# An antibody Fv at the surface of a sulfur carrier subunit

The starting design is an antibody Fv that sits across helices and neighbouring loops of its target, the molybdopterin synthase sulfur carrier subunit from Gammaproteobacteria. Nothing here has been measured: the structures and the effects on binding are all computed predictions.

Target sequence: MALVCFNASLEKHAGCANLTVAAQNYRALLEELTQRLPQLTQEVLTPLALVIDGEIVQEPFLADFSADAELHFIEKIAAG

Starting design: VH: QVQLQESGAGLVKPSETLSLTCGVAGGSISRNLWSWIRQPPGKGLEWIGEISRAGYTNYNPSLKSRVTISVDTSKSQFSLKLSSVTAADTAVYYCARLEELSYKNISFDYWGQGTLVTVSS VL: DIQMTQSPSILSASVGDRVTITCRASQSISSWLAWYQQKPGKAPTLVIYDATSLYSGVPSRFSGTESGTEFTLTISSLQPDDFATYYCQQSLALALTFGQGTKLEIK

Computed backbone of the complex, before any changes:
């Protein structure tokens, strides 16, 4: 299962530092996170870039990832 | 220009499996998401599910138990199987490409012409 | 699931009219909304994406608005080619959902 690691800001919404997920693409990831962590909403997550195994994906909506990926959310560089 | 074309049997018996293939011409199976959408005669549109080039699928929860979508990148095709069909599954079936037109929007920018599948004894 | 409710179901209008079709989401979807046009016997075609952005090749008489969970499609001066069924669609949730459609008919 992929591992999602939350920064301090997201941890307040999530209530945990990390979480394993069954999702293997971004669209499924949003659904799984928001269902399991209701305070972590799509409006909080969709402005962020996704880091997949250390690689930054600025526009992640079509992205997929392996079942053992490590995932982070970060501020978009171009969005400021 | 990307062109999508549905093919498969237009008549399926109740309880059997509906099977369709979408051919992608004028391009290849790209990083987009590739979807099946259906429309019962005289009714609205229903999203069935999607597949990525890598084969990862997401299905409409109402159909998930009966749906399988697969992709063959070497043939530039993706397919739909819908098992245990009833008369309620009679519809025009479309394949479509889901595209990220802006960082906040995914929409279906290319559609096949649609193919009617009738479920009848 | 996010339900999309369109109104009216049928709209009768004349060439040259200004028409407005409404779509309401059951919850906040931000700007994650598209509008499609479908003519009889044909596949839908994209008109508006991102709630307000005009898709390439679509006439400028089409426009979209958003206010809270309410979205509109407006045609400023209806042309014969615009008589069709219109669908809204949300793309925020994993399960993509369409409105029931609005049939725009000649009066």
């Amino acid at each position: 299962m992929a591992l999602v690691c939350f920064n301090a800001s997201l941890e307040k919404h999530a209530g945990c530092a990390n979480l394993t997920v069954a999702a293997q693409n971004y669209r499924a990831l949003l659904e799984e996170l928001t269902q399991r962590l209701p305070q972590l909403t799509q409006e909080v997550l969709t402005p962020l870039a996704l880091v997949i195994d250390g690689e930054i994906v600025q526009e992640p909506f079509l992205a997929d990832f392996s079942a053992d990926a490590e995932l982070h959310f970060i501020e978009k560089i171009a969005a400021g | 220009q990307v062109q999508l074309q549905e093919s498969g049997a237009g008549l399926v018996k109740p309880s059997e499996t509906l099977s369709l293939t979408c051919g992608v011409a004028g391009g290849s199976i790209s990083r987009n998401l590739w979807s099946w959408i259906r429309q019962p005669p005289g009714k609205g549109l229903e999203w069935i599910g999607e597949i990525s080039r890598a084969g990862y699928t997401n299905y409409n929860p109402s159909l998930k138990s009966r749906v399988t979508i697969s992709v063959d990148t070497s043939k530039s095709q993706f397919s739909l199987k819908l098992s245990s069909v009833t008369a309620a599954d009679t519809a025009v079936y479309y394949c479509a490409r889901l595209e990220e037109l802006s960082y906040k929007n995914i929409s279906f920018d290319y559609w096949g012409q649609g193919t009617l599948v009738t479920v009848s004894s | 699931d996010i339900q999309m409710t369109q109104s009216p179901s049928i709209l009768s209008a004349s060439v040259g009219d200004r028409v407005t079709i409404t779509c309401r989401a059951s919850q906040s979807i931000s700007s994650w909304l598209a509008w499609y046009q479908q003519k009889p016997g044909k596949a839908p075609t994209l008109v508006i994406y991102d709630a307000t952005s005009l898709y390439s090749g679509v006439p400028s008489r089409f426009s979209g608005t958003e206010s809270g969970t309410e979205f509109t499609l407006t045609i400023s001066s209806l042309q014969p080619d615009d008589f069709a069924t219109y669908y809204c669609q949300q793309s925020l949730a994993l399960a993509l959902t369409f409105g029931q459609g609005t049939k725009l008919e000649i009066k």

Binder residues carry H: for the heavy chain or L: for the light chain, and target residues have no prefix. Numbering is sequential along each chain and follows no antibody scheme.

On the helical side of the site, Arg27 forms a salt bridge with H:Glu50 and a hydrogen bond with the backbone of L:Leu94, while L:Leu92 rests against Gln42. CDR-H2 reaches the adjoining loops, with hydrogen bonds from H:Ser52 to Asp64, H:Tyr56 to the Gln24 backbone, and H:Asn58 to Asn25. H:Leu33, L:Trp32 and CDR-H3 gather around the hydrophobic pair Phe61 and Leu62. Each design is built on and compared with the template, meaning the best design so far.

## CDR-L3 and the target helices

L:Leu94→Arg is predicted to diminish binding. The original leucine lies against Arg27, Ala28 and Glu31, whereas the arginine design has no reliable placement on the target, so its contacts cannot be read. A long, positively charged side chain may be a poor neighbour for Arg27, even with Glu31 nearby. The starting design remains the template.

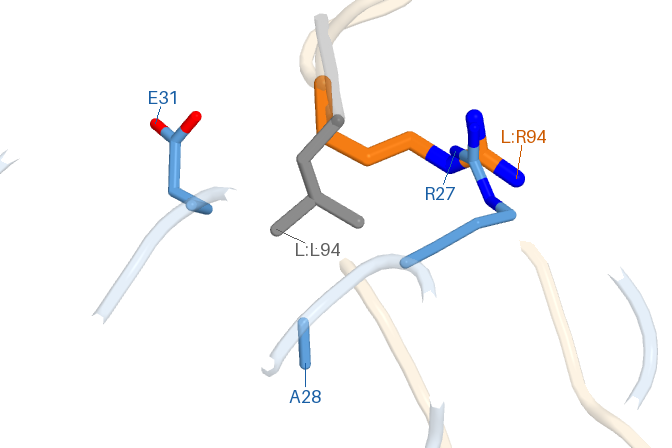
L:Leu94→Arg is overlaid on the earlier design's pose, with the old side chain in gray, the new one in orange, and target residues Arg27, Ala28 and Glu31 in blue. The close-ups each come from a single predicted structure, whose polar contacts are dashed; a bond that most other predictions lack is treated as absent in the text.

With L:Leu92→Phe, the prediction is a boost in binding. Phenylalanine keeps the packing against Gln42 and adds a backbone hydrogen bond to it. The heavy chain adjusts too: H:Arg31 gains a salt bridge with Glu59, and H:Glu100 gains a hydrogen bond to the Phe61 backbone. The close approach of like charges at Glu59 passes from H:Glu100 to H:Glu99. The broader ring may seat the whole Fv a little differently, and this design becomes the template.

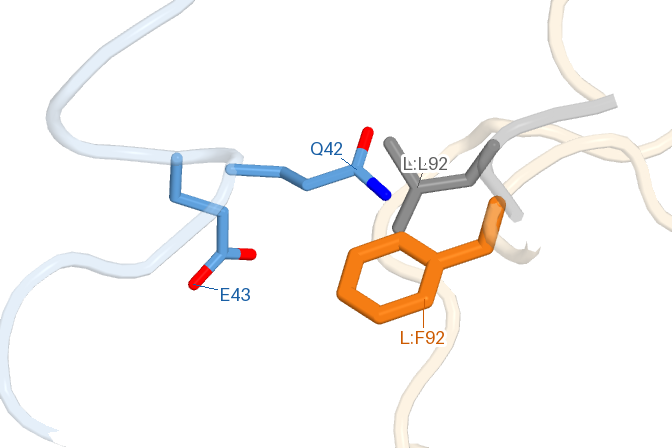
L:Leu92→Phe is shown beside target residues Gln42 and Glu43.

L:Leu94→Ala is predicted to diminish binding sharply. The leucine's contacts with Arg27, Ala28 and Glu31 give way to a complex too uncertain to interpret. A methyl group probably cannot cover the stretch of helix that leucine spans, and the substitution is dropped.

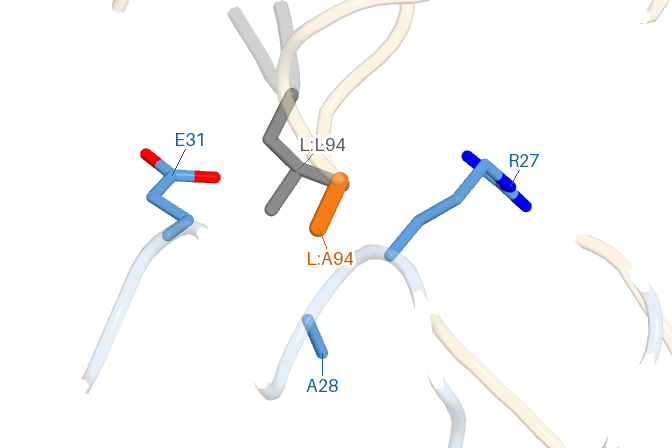
L:Leu94→Ala is shown with target residues Arg27, Ala28 and Glu31.

For L:Leu94→Ser, predicted binding is also greatly diminished. No dependable pose emerges to compare with the leucine's fit along the helix. Serine is short and polar, and its hydroxyl apparently does not make up for the missing hydrocarbon surface. Leucine stays.

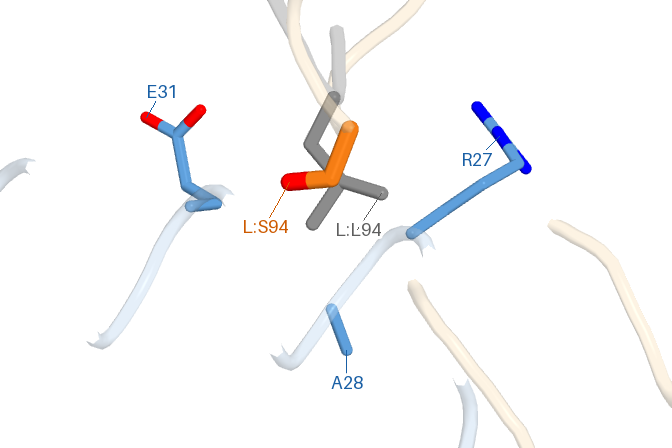
Target residues Arg27, Ala28 and Glu31 are drawn around L:Leu94→Ser.

## The heavy-chain loops around Phe61 and Asp64

H:Ile106→Thr, in CDR-H3, is predicted to diminish binding. Isoleucine touches both Arg27 and Phe61, but threonine reaches only Phe61, and H:Glu50 also loses its packing against Arg27. This suggests that the larger, nonpolar side chain helps hold the arginine in place. The template keeps isoleucine.

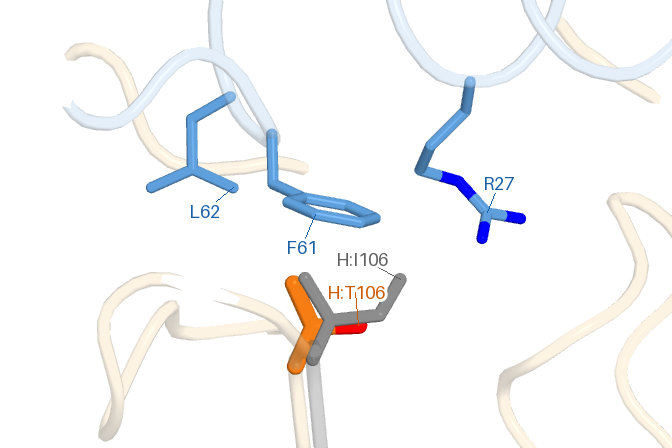
H:Ile106→Thr is shown near target residues Arg27, Phe61 and Leu62.

H:Tyr56→His leaves predicted binding essentially unchanged. In the current template, this CDR-H2 tyrosine hydrogen-bonds to Gln24 and lies against Gln24 and Asp64. Histidine preserves those contacts and adds a hydrogen bond to Asp64. Elsewhere, H:Asn58 recovers the bond to Asn25 seen in the starting design and H:Tyr103 meets Lys76, while L:Trp32 loses contact with Gln42. The added hydrogen bonds bring no clear gain, perhaps because they replace bonds to water. Histidine is not carried forward.

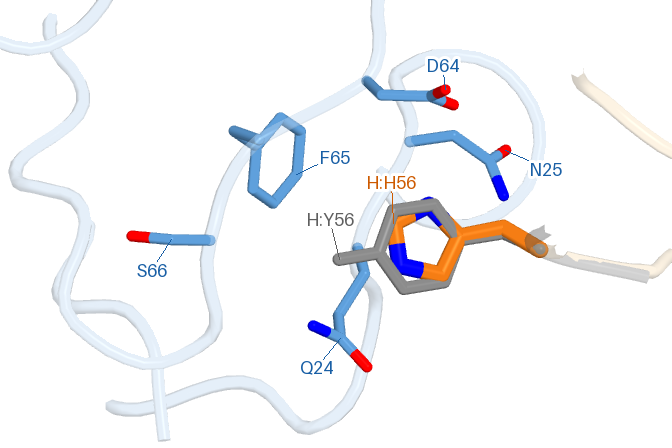
H:Tyr56→His is shown among target residues including Gln24, Asn25 and Asp64.

The design with H:Ser52→Arg is predicted to diminish binding severely. Serine offers Asp64 a hydrogen bond from close range. Arginine could in principle pair with that carboxylate, but the Fv no longer settles into a credible position. A likely reading is that this part of CDR-H2 lacks room for so long a side chain, and serine is retained.

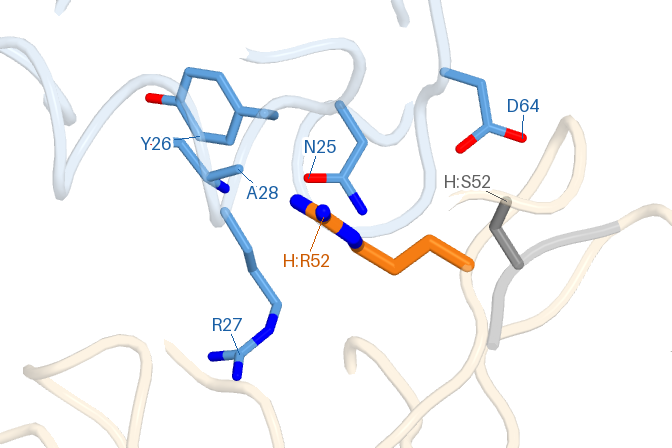
H:Ser52→Arg is laid onto the earlier design's pose near target residues Asn25, Tyr26, Arg27, Ala28 and Asp64.

H:Ile106→Phe strongly diminishes predicted binding. Where isoleucine fits against Arg27 and Phe61, the aromatic replacement yields no trustworthy arrangement. Taken with the threonine result, this points to a space that suits a medium aliphatic side chain and accommodates a rigid ring poorly. The template is unchanged.

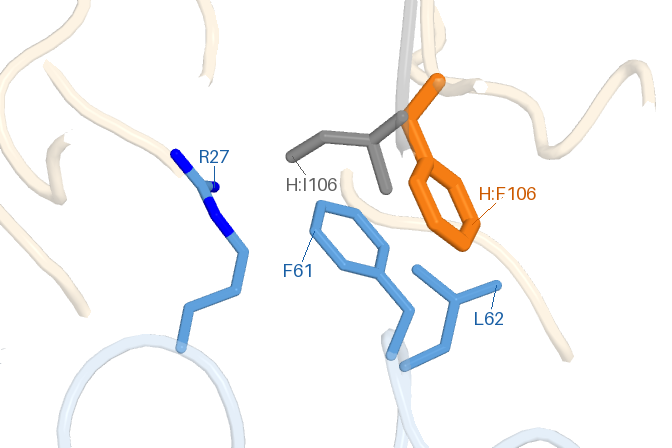
Target residues Arg27, Phe61 and Leu62 accompany H:Ile106→Phe.

With H:Glu99→Trp, binding is predicted to diminish steeply. This CDR-H3 glutamate sits close to the like-charged Glu59, so removing its charge might seem helpful, yet the tryptophan design cannot be placed with any certainty. The bulky indole may disturb the loop, although no contacts are available to confirm that. Glutamate remains.

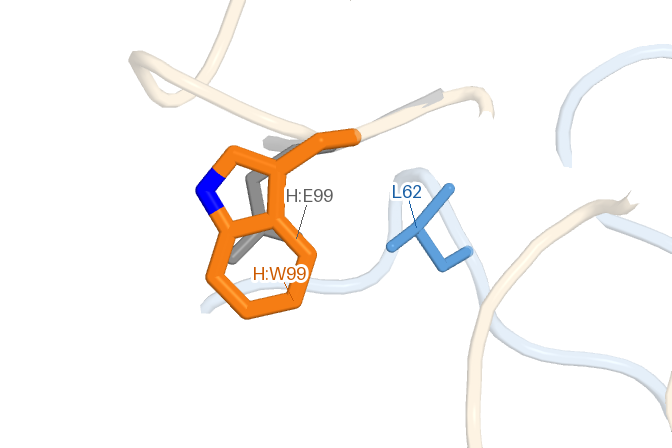
H:Glu99→Trp is shown with target residue Leu62.

H:Tyr56→Ile is predicted to boost binding. The hydrogen bond to Gln24 disappears, but isoleucine packs against Asn25 as well as Gln24 and Asp64. H:Asn58 regains its hydrogen bond to Asn25, and H:Arg31 now packs against Glu59. Histidine also restores the H:Asn58 bond without a net benefit, so the fit of the branched, nonpolar side chain is the more plausible source of the gain. This design is the new template.

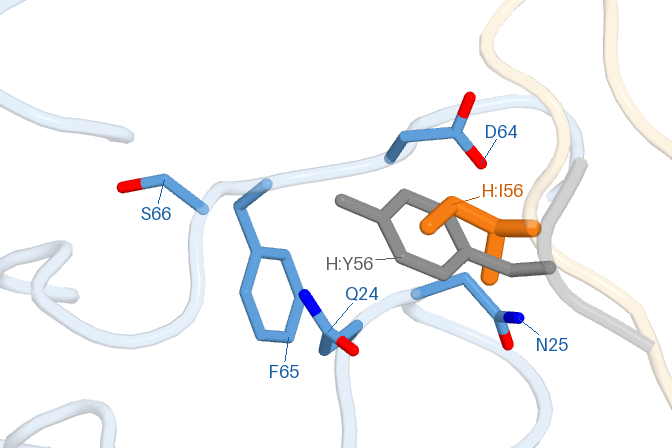
H:Tyr56→Ile is shown beside target residues including Gln24, Asn25 and Asp64.

## The surroundings of Arg27

H:Glu50→Leu + H:Glu100→Asp is predicted to diminish binding by a wide margin. In the template, H:Glu50 of CDR-H2 lies against Arg27 and forms a salt bridge with it. H:Glu100 of CDR-H3 contacts Glu59, Phe61 and Leu62 and hydrogen-bonds to the Phe61 backbone. The double substitution leaves the pose unresolved. Leucine cannot supply the salt bridge, and aspartate may be too short for the backbone bond, but their effects cannot be separated here. Neither is kept.

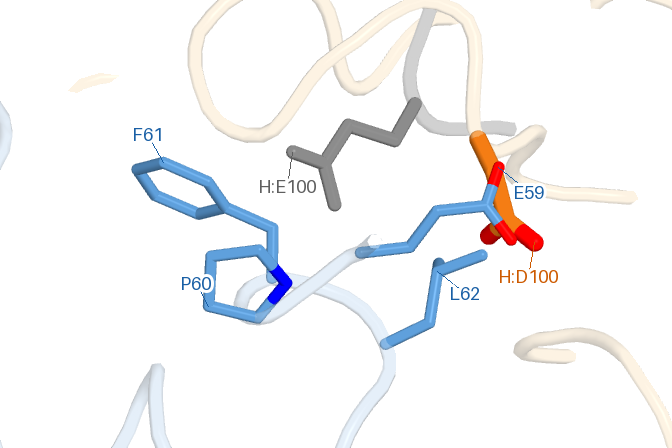
H:Glu100→Asp is overlaid on the earlier design's pose beside target residues Glu59, Pro60, Phe61 and Leu62.

L:Leu94→Ile greatly diminishes predicted binding. The template's leucine still spans Arg27, Ala28 and Glu31, while its isomer gives no reliable complex. The two side chains match in size and are similarly hydrophobic, so shape seems to matter: branching next to the backbone may spoil the fit against the helix. Leucine is retained.

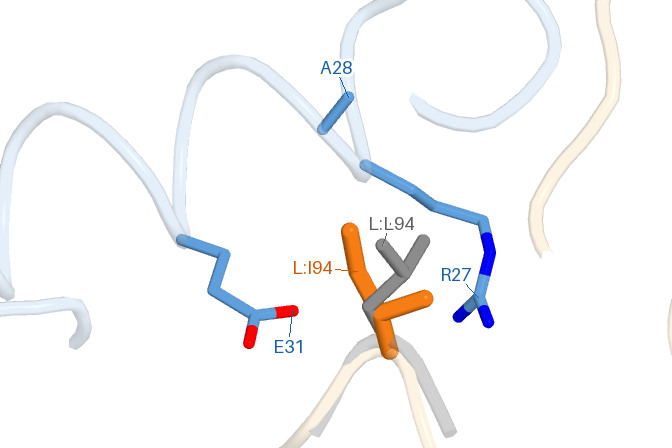
L:Leu94→Ile is drawn against target residues Arg27, Ala28 and Glu31.

For L:Leu96→Phe, a boost in binding is predicted. This CDR-L3 leucine only grazes Arg27, whereas phenylalanine packs against it. An aromatic face is a good general partner for arginine, offering both a flat surface and cation–π attraction, which may explain the gain. H:Tyr103 also picks up Pro60, while packing is lost between H:Arg31 and Glu59 and between L:Leu94 and Ala28. The substitution enters the template.

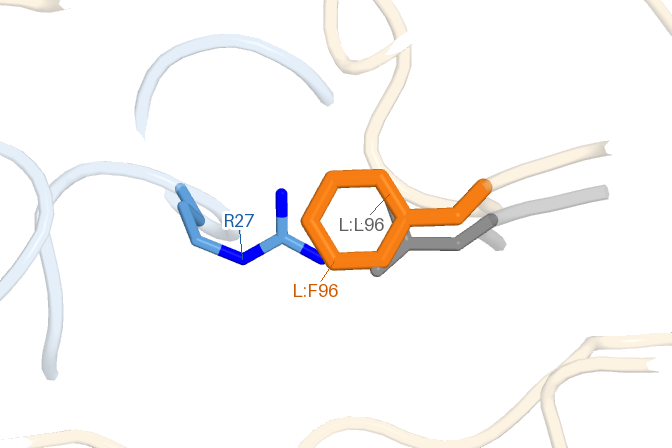
L:Leu96→Phe is shown next to target residue Arg27.

## CDR-H2 along Gln24 and Asn25

H:Ile56→Lys is predicted to diminish binding. Lysine hydrogen-bonds to Gln24 and stays against Gln24 and Asp64, but it gives up the packing on Asn25 and forms no salt bridge with Asp64. Tyrosine, histidine and lysine all bond to Gln24 and all trail isoleucine, which suggests that nonpolar contact extending to Asn25 is worth more here. Isoleucine stays.

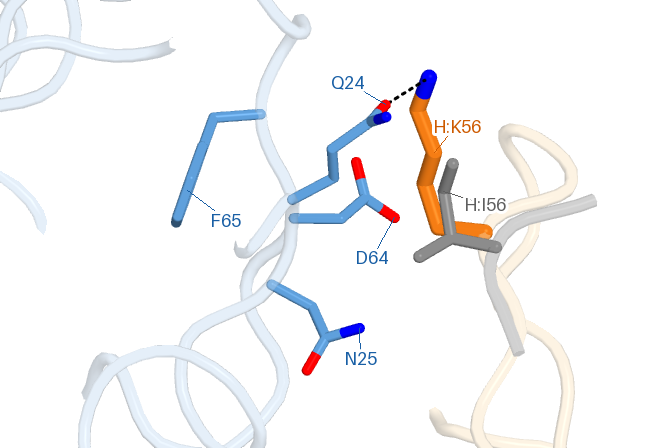
H:Ile56→Lys is shown with target residues Gln24, Asn25, Asp64 and Phe65.

With H:Asn58→Leu, predicted binding is heavily diminished. Asparagine hydrogen-bonds to Asn25; leucine has no polar group for that bond and lies against Arg27 and Ala28 instead. L:Leu94 loses its packing on Arg27, and H:Tyr103 parts from Pro60. The new hydrophobic contact therefore seems to cost both a specific polar pairing and part of the light chain's hold on the helix. The design is set aside.

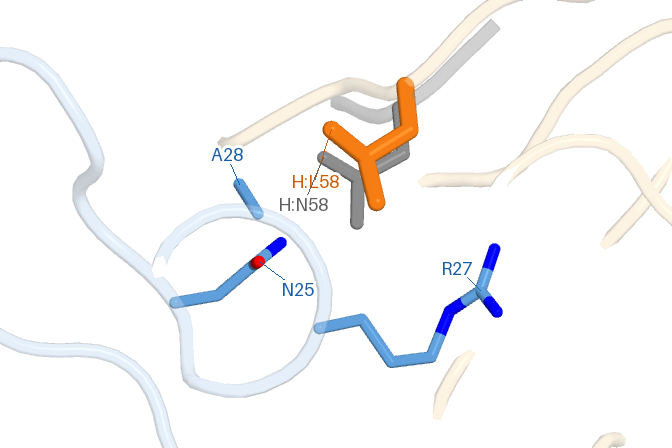
Target residues Asn25, Arg27 and Ala28 are drawn beside H:Asn58→Leu.

## CDR-H3 and CDR-L3 between Phe61 and Arg27

H:Glu100→Gln + L:Ser91→Ile is predicted to boost binding. Glutamine keeps the hydrogen bond to the Phe61 backbone and the contact with Leu62, but no longer packs against Glu59 or Phe61. L:Ser91 has no consistent target contact, and its replacement just brushes Phe61.

Around them, CDR-H3 shifts. H:Leu98 meets Leu62, H:Glu99 is no longer close to Glu59, and H:Tyr103 leaves Pro60 and Lys76 to pack against and hydrogen-bond with Thr46. A less negative loop may sit more comfortably beside Glu59, and the isoleucine may help support it, but neither substitution is tested alone. Both pass into the template.

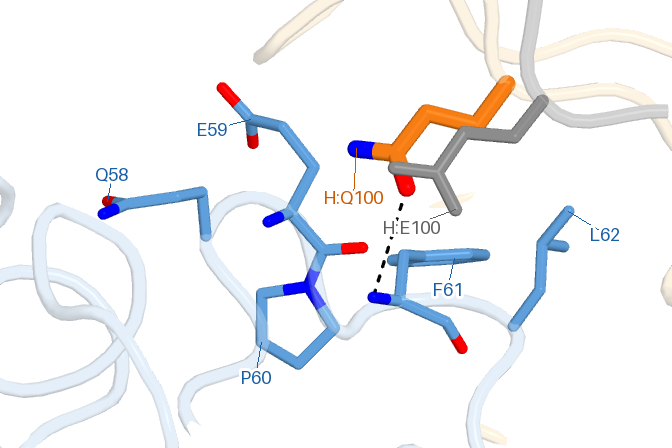
H:Glu100→Gln is shown along the target stretch from Gln58 to Leu62.

On this template, L:Leu94→Ala is predicted to diminish binding. Alanine retains the backbone hydrogen bond and packing with Arg27 but loses Glu31, consistent with leucine's length being useful. The penalty is smaller than for the same substitution earlier, and the pose now holds, possibly because the intervening substitutions give the interface more support. Leucine is kept.

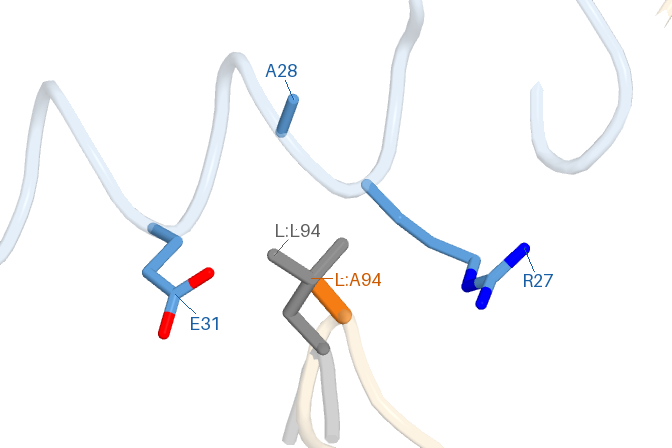
L:Leu94→Ala appears with target residues Arg27, Ala28 and Glu31.

## The whole interface

The best design overall carries H:Tyr56→Ile + H:Glu100→Gln + L:Ser91→Ile + L:Leu92→Phe + L:Leu96→Phe. Together these substitutions are predicted to boost binding greatly over the starting design, and the interface is modelled with confidence.

Final design: VH: QVQLQESGAGLVKPSETLSLTCGVAGGSISRNLWSWIRQPPGKGLEWIGEISRAGITNYNPSLKSRVTISVDTSKSQFSLKLSSVTAADTAVYYCARLEQLSYKNISFDYWGQGTLVTVSS VL: DIQMTQSPSILSASVGDRVTITCRASQSISSWLAWYQQKPGKAPTLVIYDATSLYSGVPSRFSGTESGTEFTLTISSLQPDDFATYYCQQIFALAFTFGQGTKLEIK

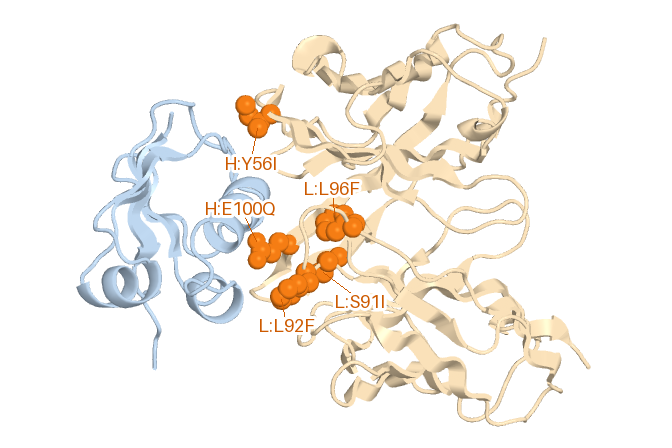
The whole final complex is shown with the target in pale blue, the binder in pale orange, and the side chains that differ from the start as orange spheres.

The predictions favor a binder that surrounds Arg27 with complementary chemistry: a carboxylate at H:Glu50, an aromatic ring at L:Phe96, and backbone hydrogen bonds from L:Ala93 and L:Leu94. Leucine at L:94 also reaches Glu31 and outperforms every replacement tried. Beside Gln42, phenylalanine is preferred to leucine at L:92.

Around Phe61 and Leu62, they favor hydrophobic cover from H:Leu33, H:Leu98, H:Ile106 and L:Trp32, with H:Tyr103 reaching Thr46 and Pro47. A neutral amide at H:100 preserves the bond to the Phe61 backbone and is favored in combination with isoleucine at L:91. In CDR-H2, the preferred pattern is small polar side chains at H:Ser52 and H:Asn58, facing Asp64 and Asn25 respectively, with a branched nonpolar one at H:56.

The predictions argue against bulky replacements at H:52, H:99 and H:106, threonine at H:106, lysine at H:56, leucine at H:58, and the pairing of leucine at H:50 with aspartate at H:100. At L:94, shorter, charged and differently branched side chains are all best avoided. Across this site, an added hydrogen bond or hydrophobic contact appears most useful when the side chain also fits the space available.